Designing a minibinder against Groucho

The target is the protein Groucho: QGRQLKQHDFSSQIFSLGYCPTGEWLAVGMESSNVEVLHCSKPDKYQLHLHESCVLSLKFAYCGKWFVSTGKDNLLNAWRTPYGASIFQSKESSSVLSCDISTDDKYIVTGSGDKKATLYEVIF

The starting binder is: GRMSAREVLRRIRRMPIEERFDFLERLYEEGGYSPREFARILAAALREARRRGASRRTRANILNHMNEVRAEGEEEAERIYQEAVAQ

Backbone model:
Amino acid sequence: QGRQLKQHDFSSQIFSLGYCPTGEWLAVGMESSNVEVLHCSKPDKYQLHLHESCVLSLKFAYCGKWFVSTGKDNLLNAWRTPYGASIFQSKESSSVLSCDISTDDKYIVTGSGDKKATLYEVIF
Amino acid sequence: GRMSAREVLRRIRRMPIEERFDFLERLYEEGGYSPREFARILAAALREARRRGASRRTRANILNHMNEVRAEGEEEAERIYQEAVAQ
């Protein structure tokens, strides 16, 4: 059973999104290169400017304290939830089409347009 | 210690991206700035960055850091942020 509860309008096409596991935040990756982090019940919204092209994938860490986004600009960006403080950035050789985070939050994997899967270790 | 907007820009342009947040956070905490005071420094640094043709990454680092400052709810800091975004 599925019902529409709420709808948000954005200024650009949405290519990626993620729900924070805490239930508090939604992050949206857009064609315009912006990432937006929205509070699910309050009006708080934060625009994150760093990507230089379409944001193709986005995934929250299972702890909810950070998330990653990847894009057509060949970048992997890691951000602290929700204000978008940059934790790190890595540039790959091609567009980064997909990503995921291990359940223990220790590893990030990406899939790229040049047919590579890349594993990153998260060190905090 | 407090720092001018020009010095802030110069310092962050020379650092790796992963060091920029901690630098700005430490400056905010140790400088004894109010939210509006630090928002003004960041907005001025962003204006200087735009004027000098600084990279998108540099401009983004400054602008995104304003989110943490404005999250404290102080009205003037919010106004400063909204003006900076509109530019």
């Amino acid at each position: 059973q599925g019902r529409q509860l709420k709808q948000h309008d954005f200024s650009s096409q949405i290519f990626s999104l993620g729900y924070c596991p805490t239930g508090e935040w939604l992050a949206v990756g857009m064609e315009s290169s912006n990432v937006e982090v929205l509070h699910c019940s309050k009006p708080d919204k934060y625009q994150l400017h760093l990507h230089e092209s379409c944001v193709l994938s986005l995934k929250f860490a299972y702890c909810g304290k950070w998330f990653v986004s990847t894009g057509k600009d060949n970048l992997l960006n890691a951000w602290r939830t929700p204000y978008g403080a940059s934790i790190f950035q890595s540039k790959e050789s091609s567009s980064v089409l997909s990503c995921d985070i291990s359940t223990d939050d220790k590893y990030i994997v990406t899939g790229s347009g040049d047919k590579k899967a890349t594993l990153y270790e998260v060190i905090f | 210690g407090r720092m001018s907007a020009r010095e802030v820009l110069r310092r962050i342009r020379r650092m790796p991206i992963e060091e920029r947040f901690d630098f700005l956070e430490r400056l905010y905490e140790e400088g004894g700035y109010s939210p509006r005071e630090f928002a003004r420094i960041l907005a001025a640094a962003l204006r200087e960055a735009r004027r000098r043709g600084a990279s998108r990454r540099t401009r983004a680092n400054i602008l995104n850091h304003m989110n943490e400052v404005r999250a404290e709810g102080e009205e003037e800091a919010e106004r400063i942020y909204q003006e900076a975004v509109a530019q």

Nothing here was measured, and every structure and effect on binding is a computed prediction.

Problem: Could Tyr33Leu + Ala71Arg give the binder a tighter hold on the target?

Solution: No, the predicted hold is looser, and the starting design remains the baseline. Binder Tyr33 lies in a loop with no lasting target contact, while Ala71, on the fourth helix, rests against target Tyr83. The candidate cannot be placed reliably on the target. A long, charged arginine may crowd that aromatic ring, though the loop swap could also contribute.

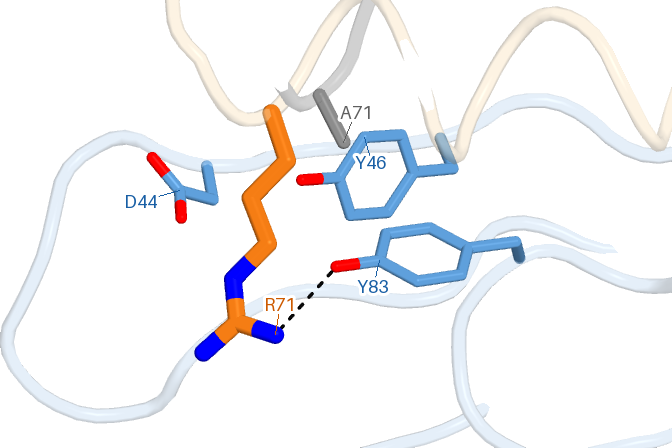
Ala71Arg near target Asp44, Tyr46 and Tyr83, with the old side chain gray, the new one orange and target residues blue. Each close-up shows one of several predicted models, with close polar atoms joined by dashes; the text follows the consensus of the predictions, so the two can differ.

Problem: Does Ile17Pro + Val69Ile + Ala71Glu disrupt the binder's association with the target?

Solution: Yes, association is predicted to suffer, so the baseline stays. In the baseline, second-helix Ile17 touches target Ser86, Val69 has no regular partner, and Ala71 meets target Tyr83. The candidate's pose is uncertain, but a larger, charged side chain at 71 is again a suspect.

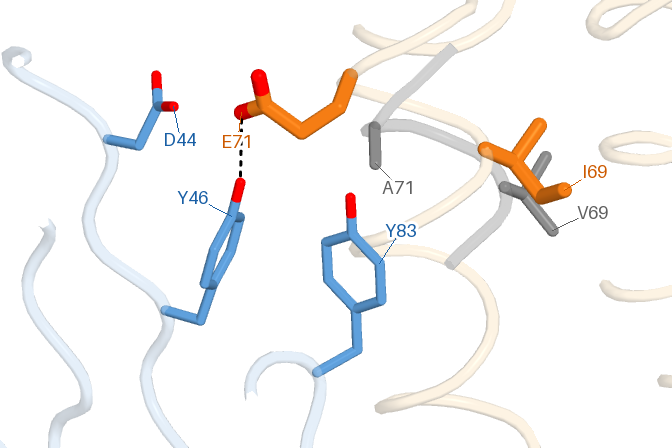
Ala71Glu and Val69Ile, with target Asp44, Tyr46 and Tyr83.

Problem: Will the target be bound less tightly after Arg57Lys + Ala71Ser?

Solution: No, about equally tightly in the model, and neither swap is kept. On the fourth helix, Lys57 preserves arginine's contact with target Leu50 but loses its hydrogen bond to Gln89. Ser71 fits against target Tyr46 and Tyr83 and hydrogen-bonds to the latter. Both swaps may be mild, or their effects may cancel.

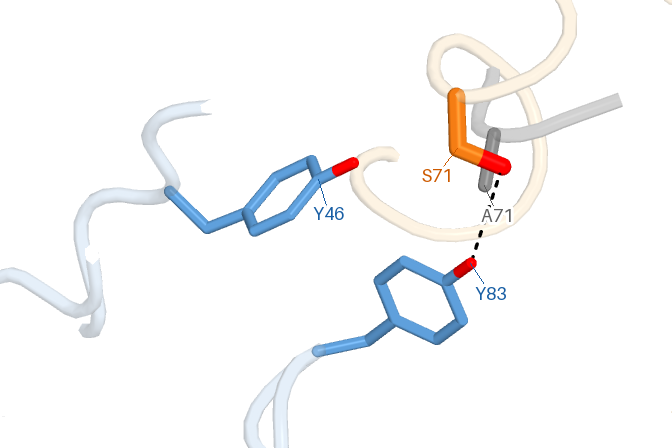
Ala71Ser beside target Tyr46 and Tyr83.

Problem: Claim: the Ile12Leu + Ile17Pro + Met66Phe variant and the baseline bind the target about equally. True or false?

Solution: False; the variant is predicted to bind better and becomes the baseline. Positions 12 and 66, on the first and fourth helices, make no sustained target contact before or after, and Pro17 gives up the contact with target Ser86. Elsewhere, binder Arg56 gains a hydrogen bond to the backbone of target Leu50, while Arg57 trades target Leu50 and Gln89 for hydrogen bonds to Ser86. The swaps may act indirectly by adjusting how the helices sit, and none can be credited alone.

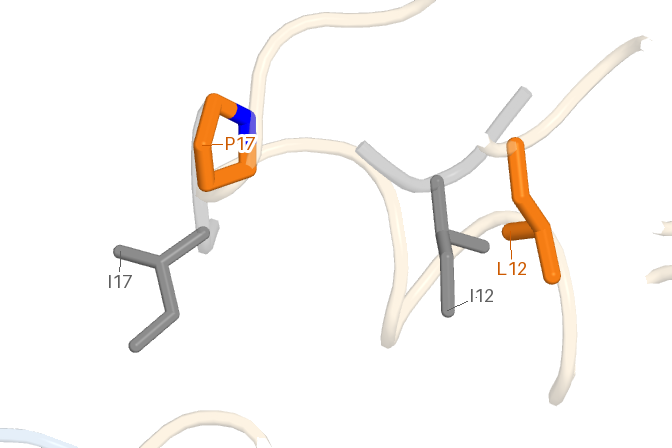
Ile17Pro and Ile12Leu, with the old binder laid onto the new pose and no target residue near enough to draw.

Problem: Characterise the effect of Arg56Ala + Asn67His + Val85Ile on binding to the target.

Solution: Unfavourable: predicted binding suffers, and the swaps are dropped. Binder Arg56 hydrogen-bonds to the backbone of target Leu50 and His51 and forms a salt bridge with Glu52, whereas alanine only grazes Leu50. His67 keeps asparagine's packing against target Tyr46 and Tyr83 and its bond to the Gln47 backbone, but loses the bond to the Tyr83 backbone. Target His49 loses its contacts with binder positions 85 and 63 and its hydrogen bond from Asn64. These losses along the fourth and fifth helices probably add up.

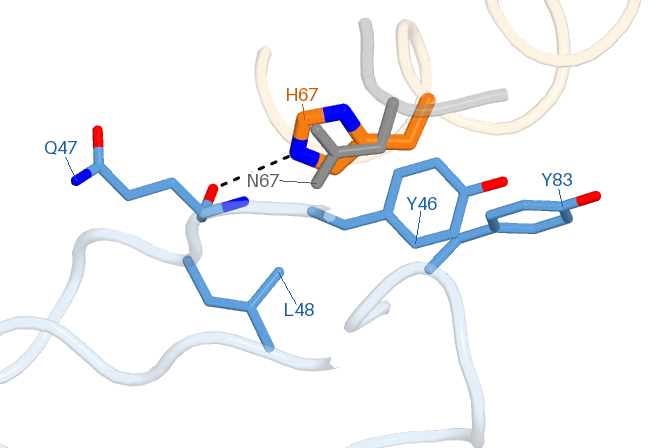
Asn67His among target Tyr46, Gln47, Leu48 and Tyr83.

Problem: Could Ala60Leu + Tyr81Met give the binder a tighter hold on the target?

Solution: No, the modelled hold is far looser, with no dependable pose, and the baseline stands. Fourth-helix Ala60 sits against target Leu50, where leucine may be too bulky. Fifth-helix Tyr81 hydrogen-bonds to target Gln47 and His49, and methionine lacks the hydroxyl for that job.

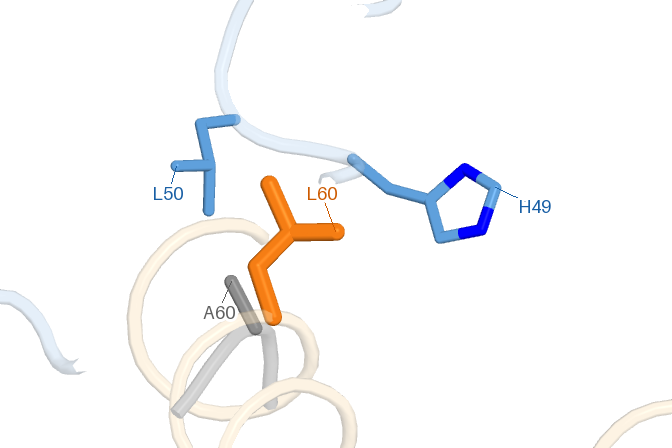
Ala60Leu next to target His49 and Leu50.

Problem: Does Arg56Val + Asn67Gln + Glu68Gln disrupt the binder's association with the target?

Solution: Yes, severely in the prediction, so the candidate is discarded. Its placement is unresolved, but valine cannot reproduce the polar bonds of binder Arg56. Glutamine at 67 keeps an amide yet extends it by a carbon, possibly overshooting the backbone of target Gln47 and Tyr83. The effect of neutralising binder Glu68, which leans on Tyr83, cannot be separated out.

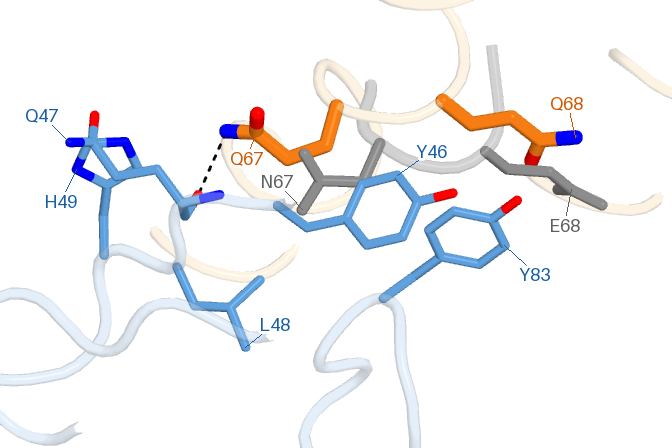
Asn67Gln and Glu68Gln, with target Tyr46, Gln47, His49 and Tyr83.

Problem: Will the target be bound less tightly after Arg57Thr + Arg70His + Ala71Ile?

Solution: Yes, much less tightly by prediction, and the baseline is unchanged. Binder Arg57 reaches target Ser86, Ile87 and Phe88, a span threonine probably cannot cover. Arg70 only brushes target Lys45, Tyr46 and Gln47, while branched isoleucine may not fit where Ala71 meets target Tyr46 and Tyr83. No trustworthy pose emerges to test these ideas.

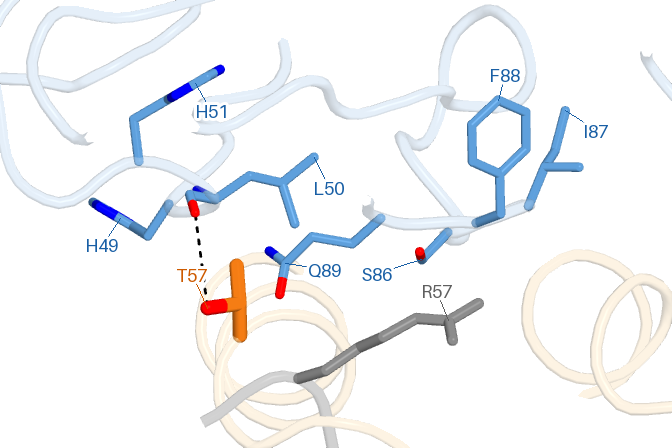
Arg57Thr, with target Leu50, Ser86, Ile87, Phe88 and Gln89.

Problem: Claim: the Arg2Glu + Leu63Lys + Ala71Arg variant and the baseline bind the target about equally. True or false?

Solution: False; computed binding is far worse, the docking is uncertain, and nothing carries forward. Binder Arg2, in the opening loop, has no consistent target partner. The likelier culprits are lysine, which puts a charge where Leu63 covers target His49, and arginine, which again enlarges position 71.

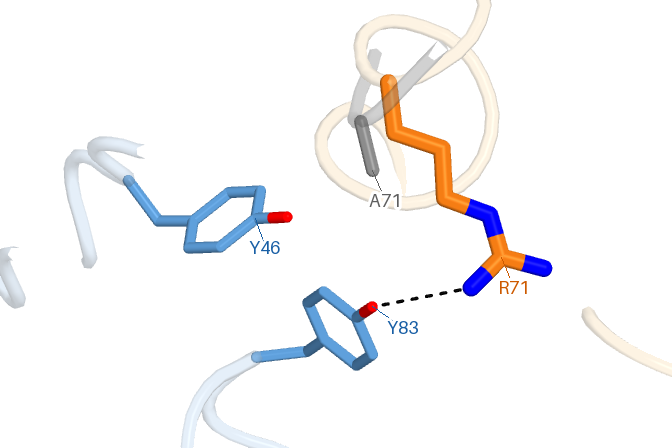
Ala71Arg beside target Tyr46 and Tyr83.

Problem: Characterise the effect of Tyr33Phe + Ala71Glu on binding to the target.

Solution: Unfavourable: binding is expected to weaken, so the baseline stays. Tyr33Phe merely removes a hydroxyl from a binder residue with no stable target contact. Although the candidate has no clear pose, that points to Glu71, whose size and charge seem ill suited to the spot against target Tyr46 and Tyr83.

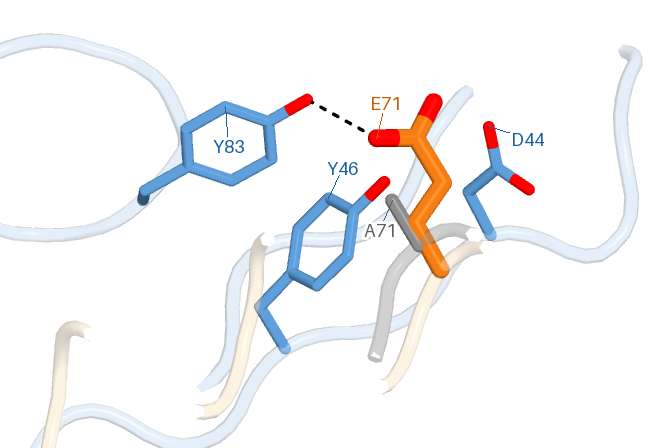
Ala71Glu near target Asp44, Tyr46 and Tyr83.

Problem: Could Arg57His + Leu63Glu + Glu68Asp give the binder a tighter hold on the target?

Solution: No, the predicted hold is much looser, and the swaps are set aside. Histidine lacks the reach of binder Arg57 toward target Ser86 and Ile87, glutamate replaces the hydrophobic contact with target His49, and aspartate offers target Tyr83 less surface. With the complex poorly defined, any of these could be responsible.

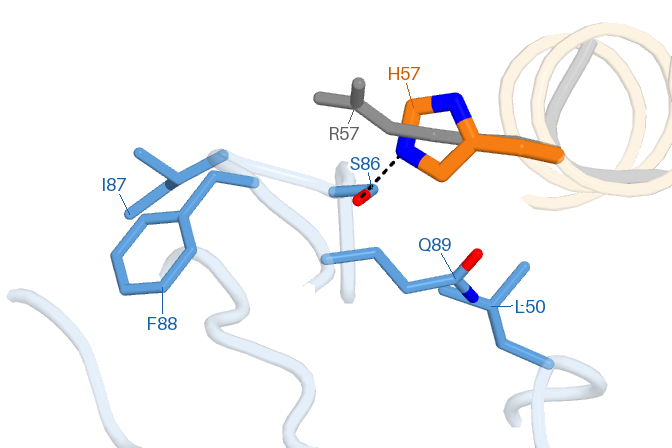
Arg57His, with target Leu50, Ser86, Ile87, Phe88 and Gln89.

Problem: Does Leu63Lys + Glu68Leu + Tyr81Lys disrupt the binder's association with the target?

Solution: Yes, modelled association falls sharply, no pose is convincing, and the baseline remains. Binder Leu63 and Tyr81 both engage target His49, so two lysines would bring like charges together there while removing the tyrosine's hydroxyl. That could mask whatever Leu68 does beside target Tyr83.

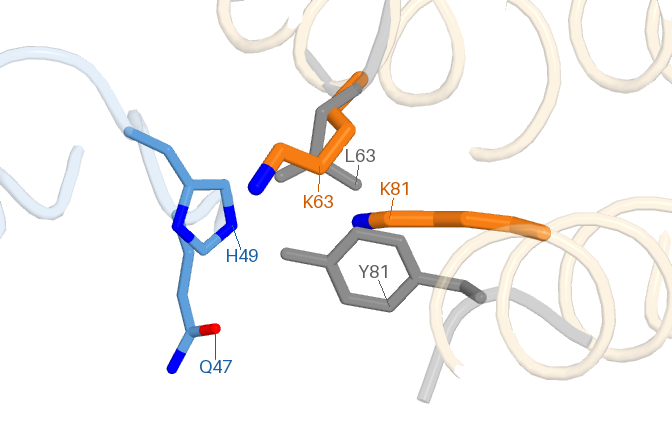
Tyr81Lys and Leu63Lys around target Gln47 and His49.

Problem: Will the target be bound less tightly after Asp22Asn + Ala60Ser + Ala71Pro?

Solution: Yes, far less tightly in the model, so all are dropped. Asparagine removes the charge that pairs second-helix Asp22 with target Arg80, and serine puts a polar group against target Leu50. Proline at 71 may distort the fourth helix where it meets target Tyr46 and Tyr83. The pose is too uncertain to apportion blame.

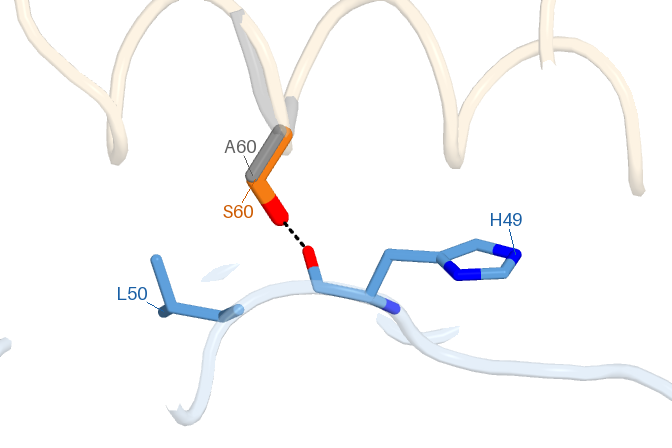
Ala60Ser next to target His49 and Leu50.

Problem: Claim: the Glu18Asp + Thr58Leu variant and the baseline bind the target about equally. True or false?

Solution: False; the variant is predicted to bind better and is the new baseline. Second-helix Glu18 has no steady partner, whereas Asp18 lightly touches target Ser86 and Ile87. Position 58 makes no lasting contact either way. Binder Arg57 regains target Leu50 but loses its backbone bonds to Ser86 and Ile87, and Arg56 loses its salt bridge to target Glu52. The contacts do not explain the gain, although leucine suits a helix better than threonine and might steady the binder.

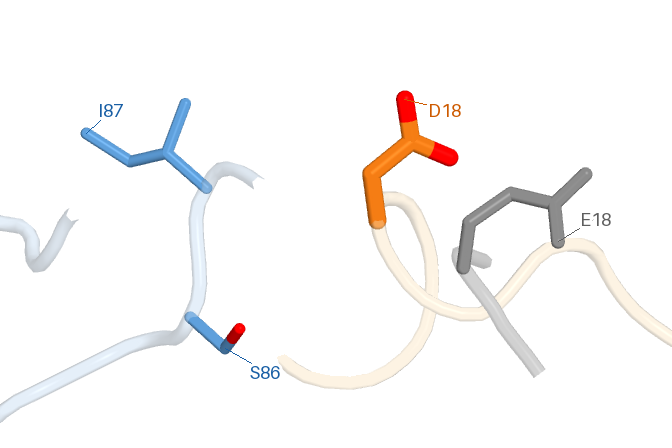
Glu18Asp near target Ser86 and Ile87, with the old binder laid onto the new pose.

Problem: Characterise the effect of Arg57Gln + Ala60Leu on binding to the target.

Solution: Strongly unfavourable: predicted binding drops, the pose is doubtful, and neither swap survives. Binder Arg57 now lies against target Leu50 and Gln89 and hydrogen-bonds to Ser86. Glutamine is shorter and uncharged, while leucine adds bulk where Ala60 meets the same Leu50, so both may spoil that patch.

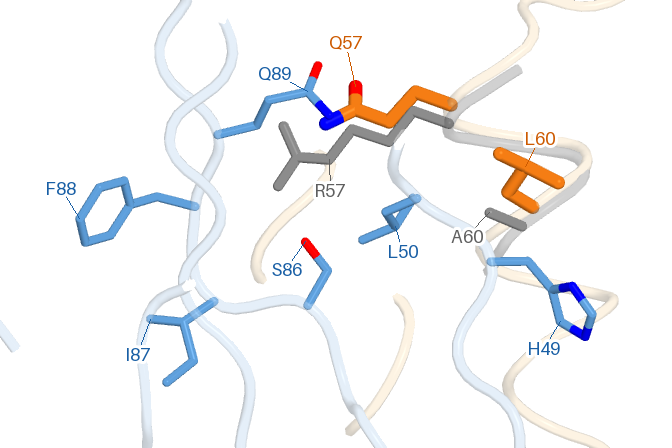
Arg57Gln and Ala60Leu, with target His49, Leu50, Ser86 and Gln89.

Problem: Could His65Ala + Glu68Leu give the binder a tighter hold on the target?

Solution: Yes, the computed hold is tighter, and this becomes the baseline. Position 65 has no regular target contact before or after, though alanine may stabilise the fourth helix. Leu68 lies against target Tyr83 as glutamate did, plausibly giving the ring a better hydrophobic partner. Neither swap is isolated, but the result suggests that Glu68Leu failed earlier because of the accompanying lysines.

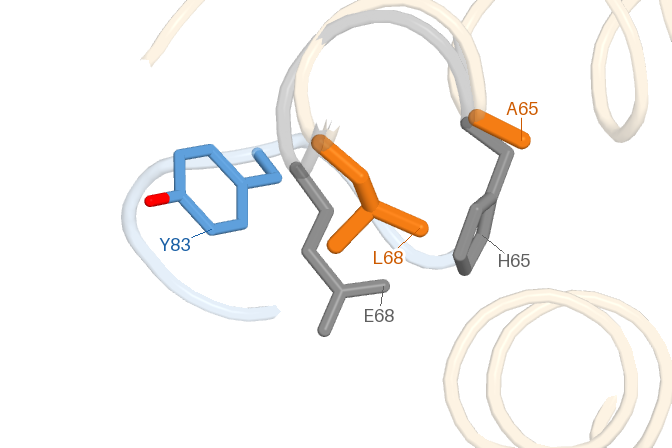
Glu68Leu and His65Ala, with target Tyr83.

Problem: Does Phe21Tyr + Ala60Leu + Asn61Arg disrupt the binder's association with the target?

Solution: Yes, the predicted disruption is large, and the baseline is retained. Second-helix Phe21 contacts target Tyr83 and Ala85, but tyrosine keeps only Ala85. Leu60 shifts from target Leu50 to His49, and position 61 goes from skimming Ser86 to resting on Leu50. Binder Arg56 loses its backbone bonds to target Leu50 and His51, and Arg57 leaves Leu50 and approaches the like-charged target Lys91. The added bulk seems to displace the helix, and new bonds from binder Glu25 to target Arg80 and from Arg56 to the target's Glu52 backbone do not compensate.

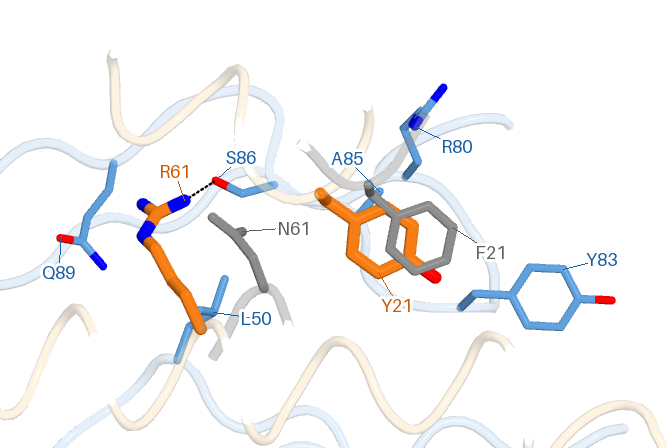
Phe21Tyr and Asn61Arg, with target Leu50, Arg80, Tyr83, Ala85 and Ser86.

Problem: Will the target be bound less tightly after Phe21Gln + Arg70His?

Solution: Yes, the model has it bound far less tightly, so both swaps are rejected. Gln21 touches target Gly84 and Ala85 but loses Tyr83. His70 settles against target Tyr46, which arginine only brushed. Binder Asn67 loses its bond to the target's Tyr83 backbone, and Arg57 its bond to Ser86. Removing the phenyl ring may loosen the fit around Tyr83, though His70 could share the blame.

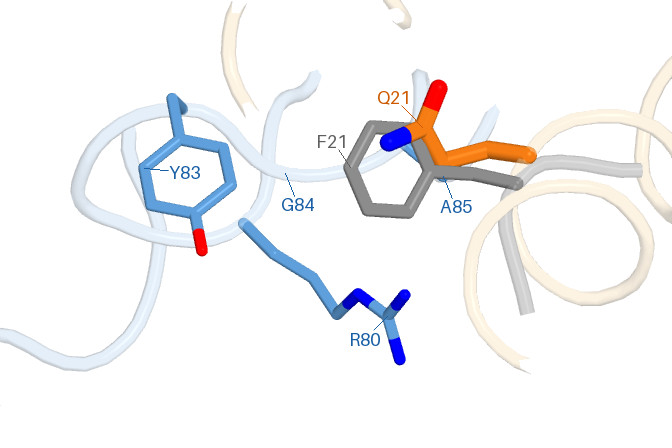
Phe21Gln among target Arg80, Tyr83, Gly84 and Ala85.

Problem: Claim: the Asn67Arg + Leu68Val + Arg70Lys variant and the baseline bind the target about equally. True or false?

Solution: False; predicted binding is far worse, with no reliable placement, and the baseline stays. Arginine is probably too long to copy the bonds from binder Asn67 to the backbone of target Gln47 and Tyr83. Valine offers Tyr83 less reach than leucine and suits a helix less well, while Arg70Lys is a conservative swap at a marginal contact.

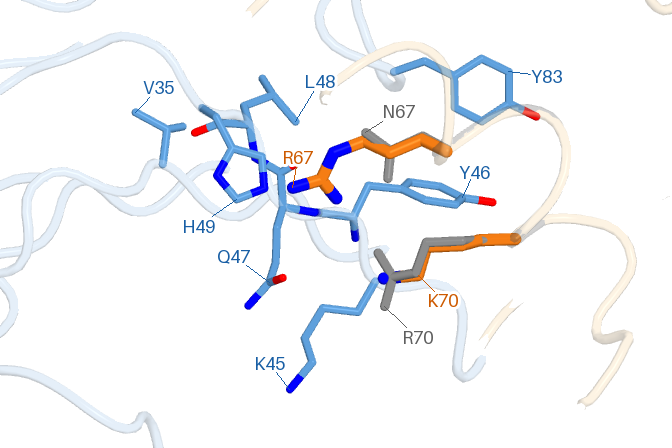
Asn67Arg and Arg70Lys near target Lys45, Tyr46, Gln47 and Tyr83, with the variant laid onto the earlier design's pose.

The best design overall carries Ile12Leu + Ile17Pro + Glu18Asp + Thr58Leu + His65Ala + Met66Phe + Glu68Leu. Its interface is modelled with confidence, and it is predicted to bind far better than the start.

Its sequence is: GRMSAREVLRRLRRMPPDERFDFLERLYEEGGYSPREFARILAAALREARRRGASRRLRANILNAFNLVRAEGEEEAERIYQEAVAQ

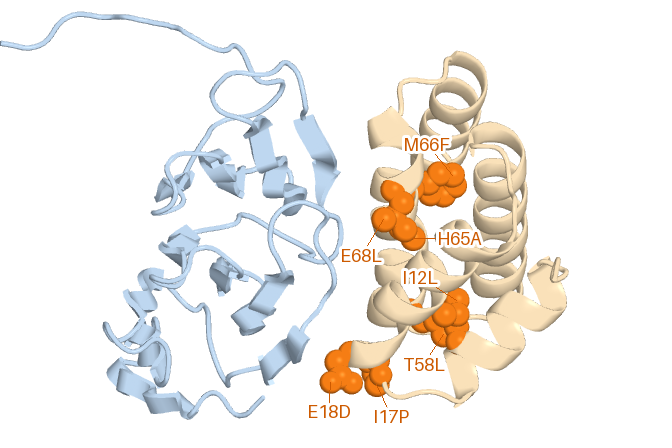
The final complex, with the target pale blue, the binder pale orange and side chains that differ from the start as orange spheres.

The predictions favour a binder whose fourth helix runs along the target from Tyr46 to Glu52 and hydrogen-bonds to its backbone. Binder Arg56, Asn64 and Asn67 supply those bonds, while position 57 seems to need a long, basic side chain to reach target Leu50 and the stretch from Ser86 to Gln89. Around target Tyr83, the preferred binder residues are aromatic Phe21, hydrophobic Leu68 and a small alanine or serine at 71. Target Leu50 suits a compact alanine at 60, and target His49 suits binder Leu63 and Val85 together with the hydroxyl of Tyr81. Binder Asp22 provides an acidic partner for target Arg80.

Since every candidate combines swaps, these preferences are inferences. They argue against bulk at binder positions 60 and 71, proline at 71, charge at 63, lengthening Asn67, replacing Phe21 or Tyr81, and putting much shorter side chains at 56 or 57. Each predicted gain leaves those residues intact and includes swaps with no direct target contact, so the positions behind the interface deserve attention too.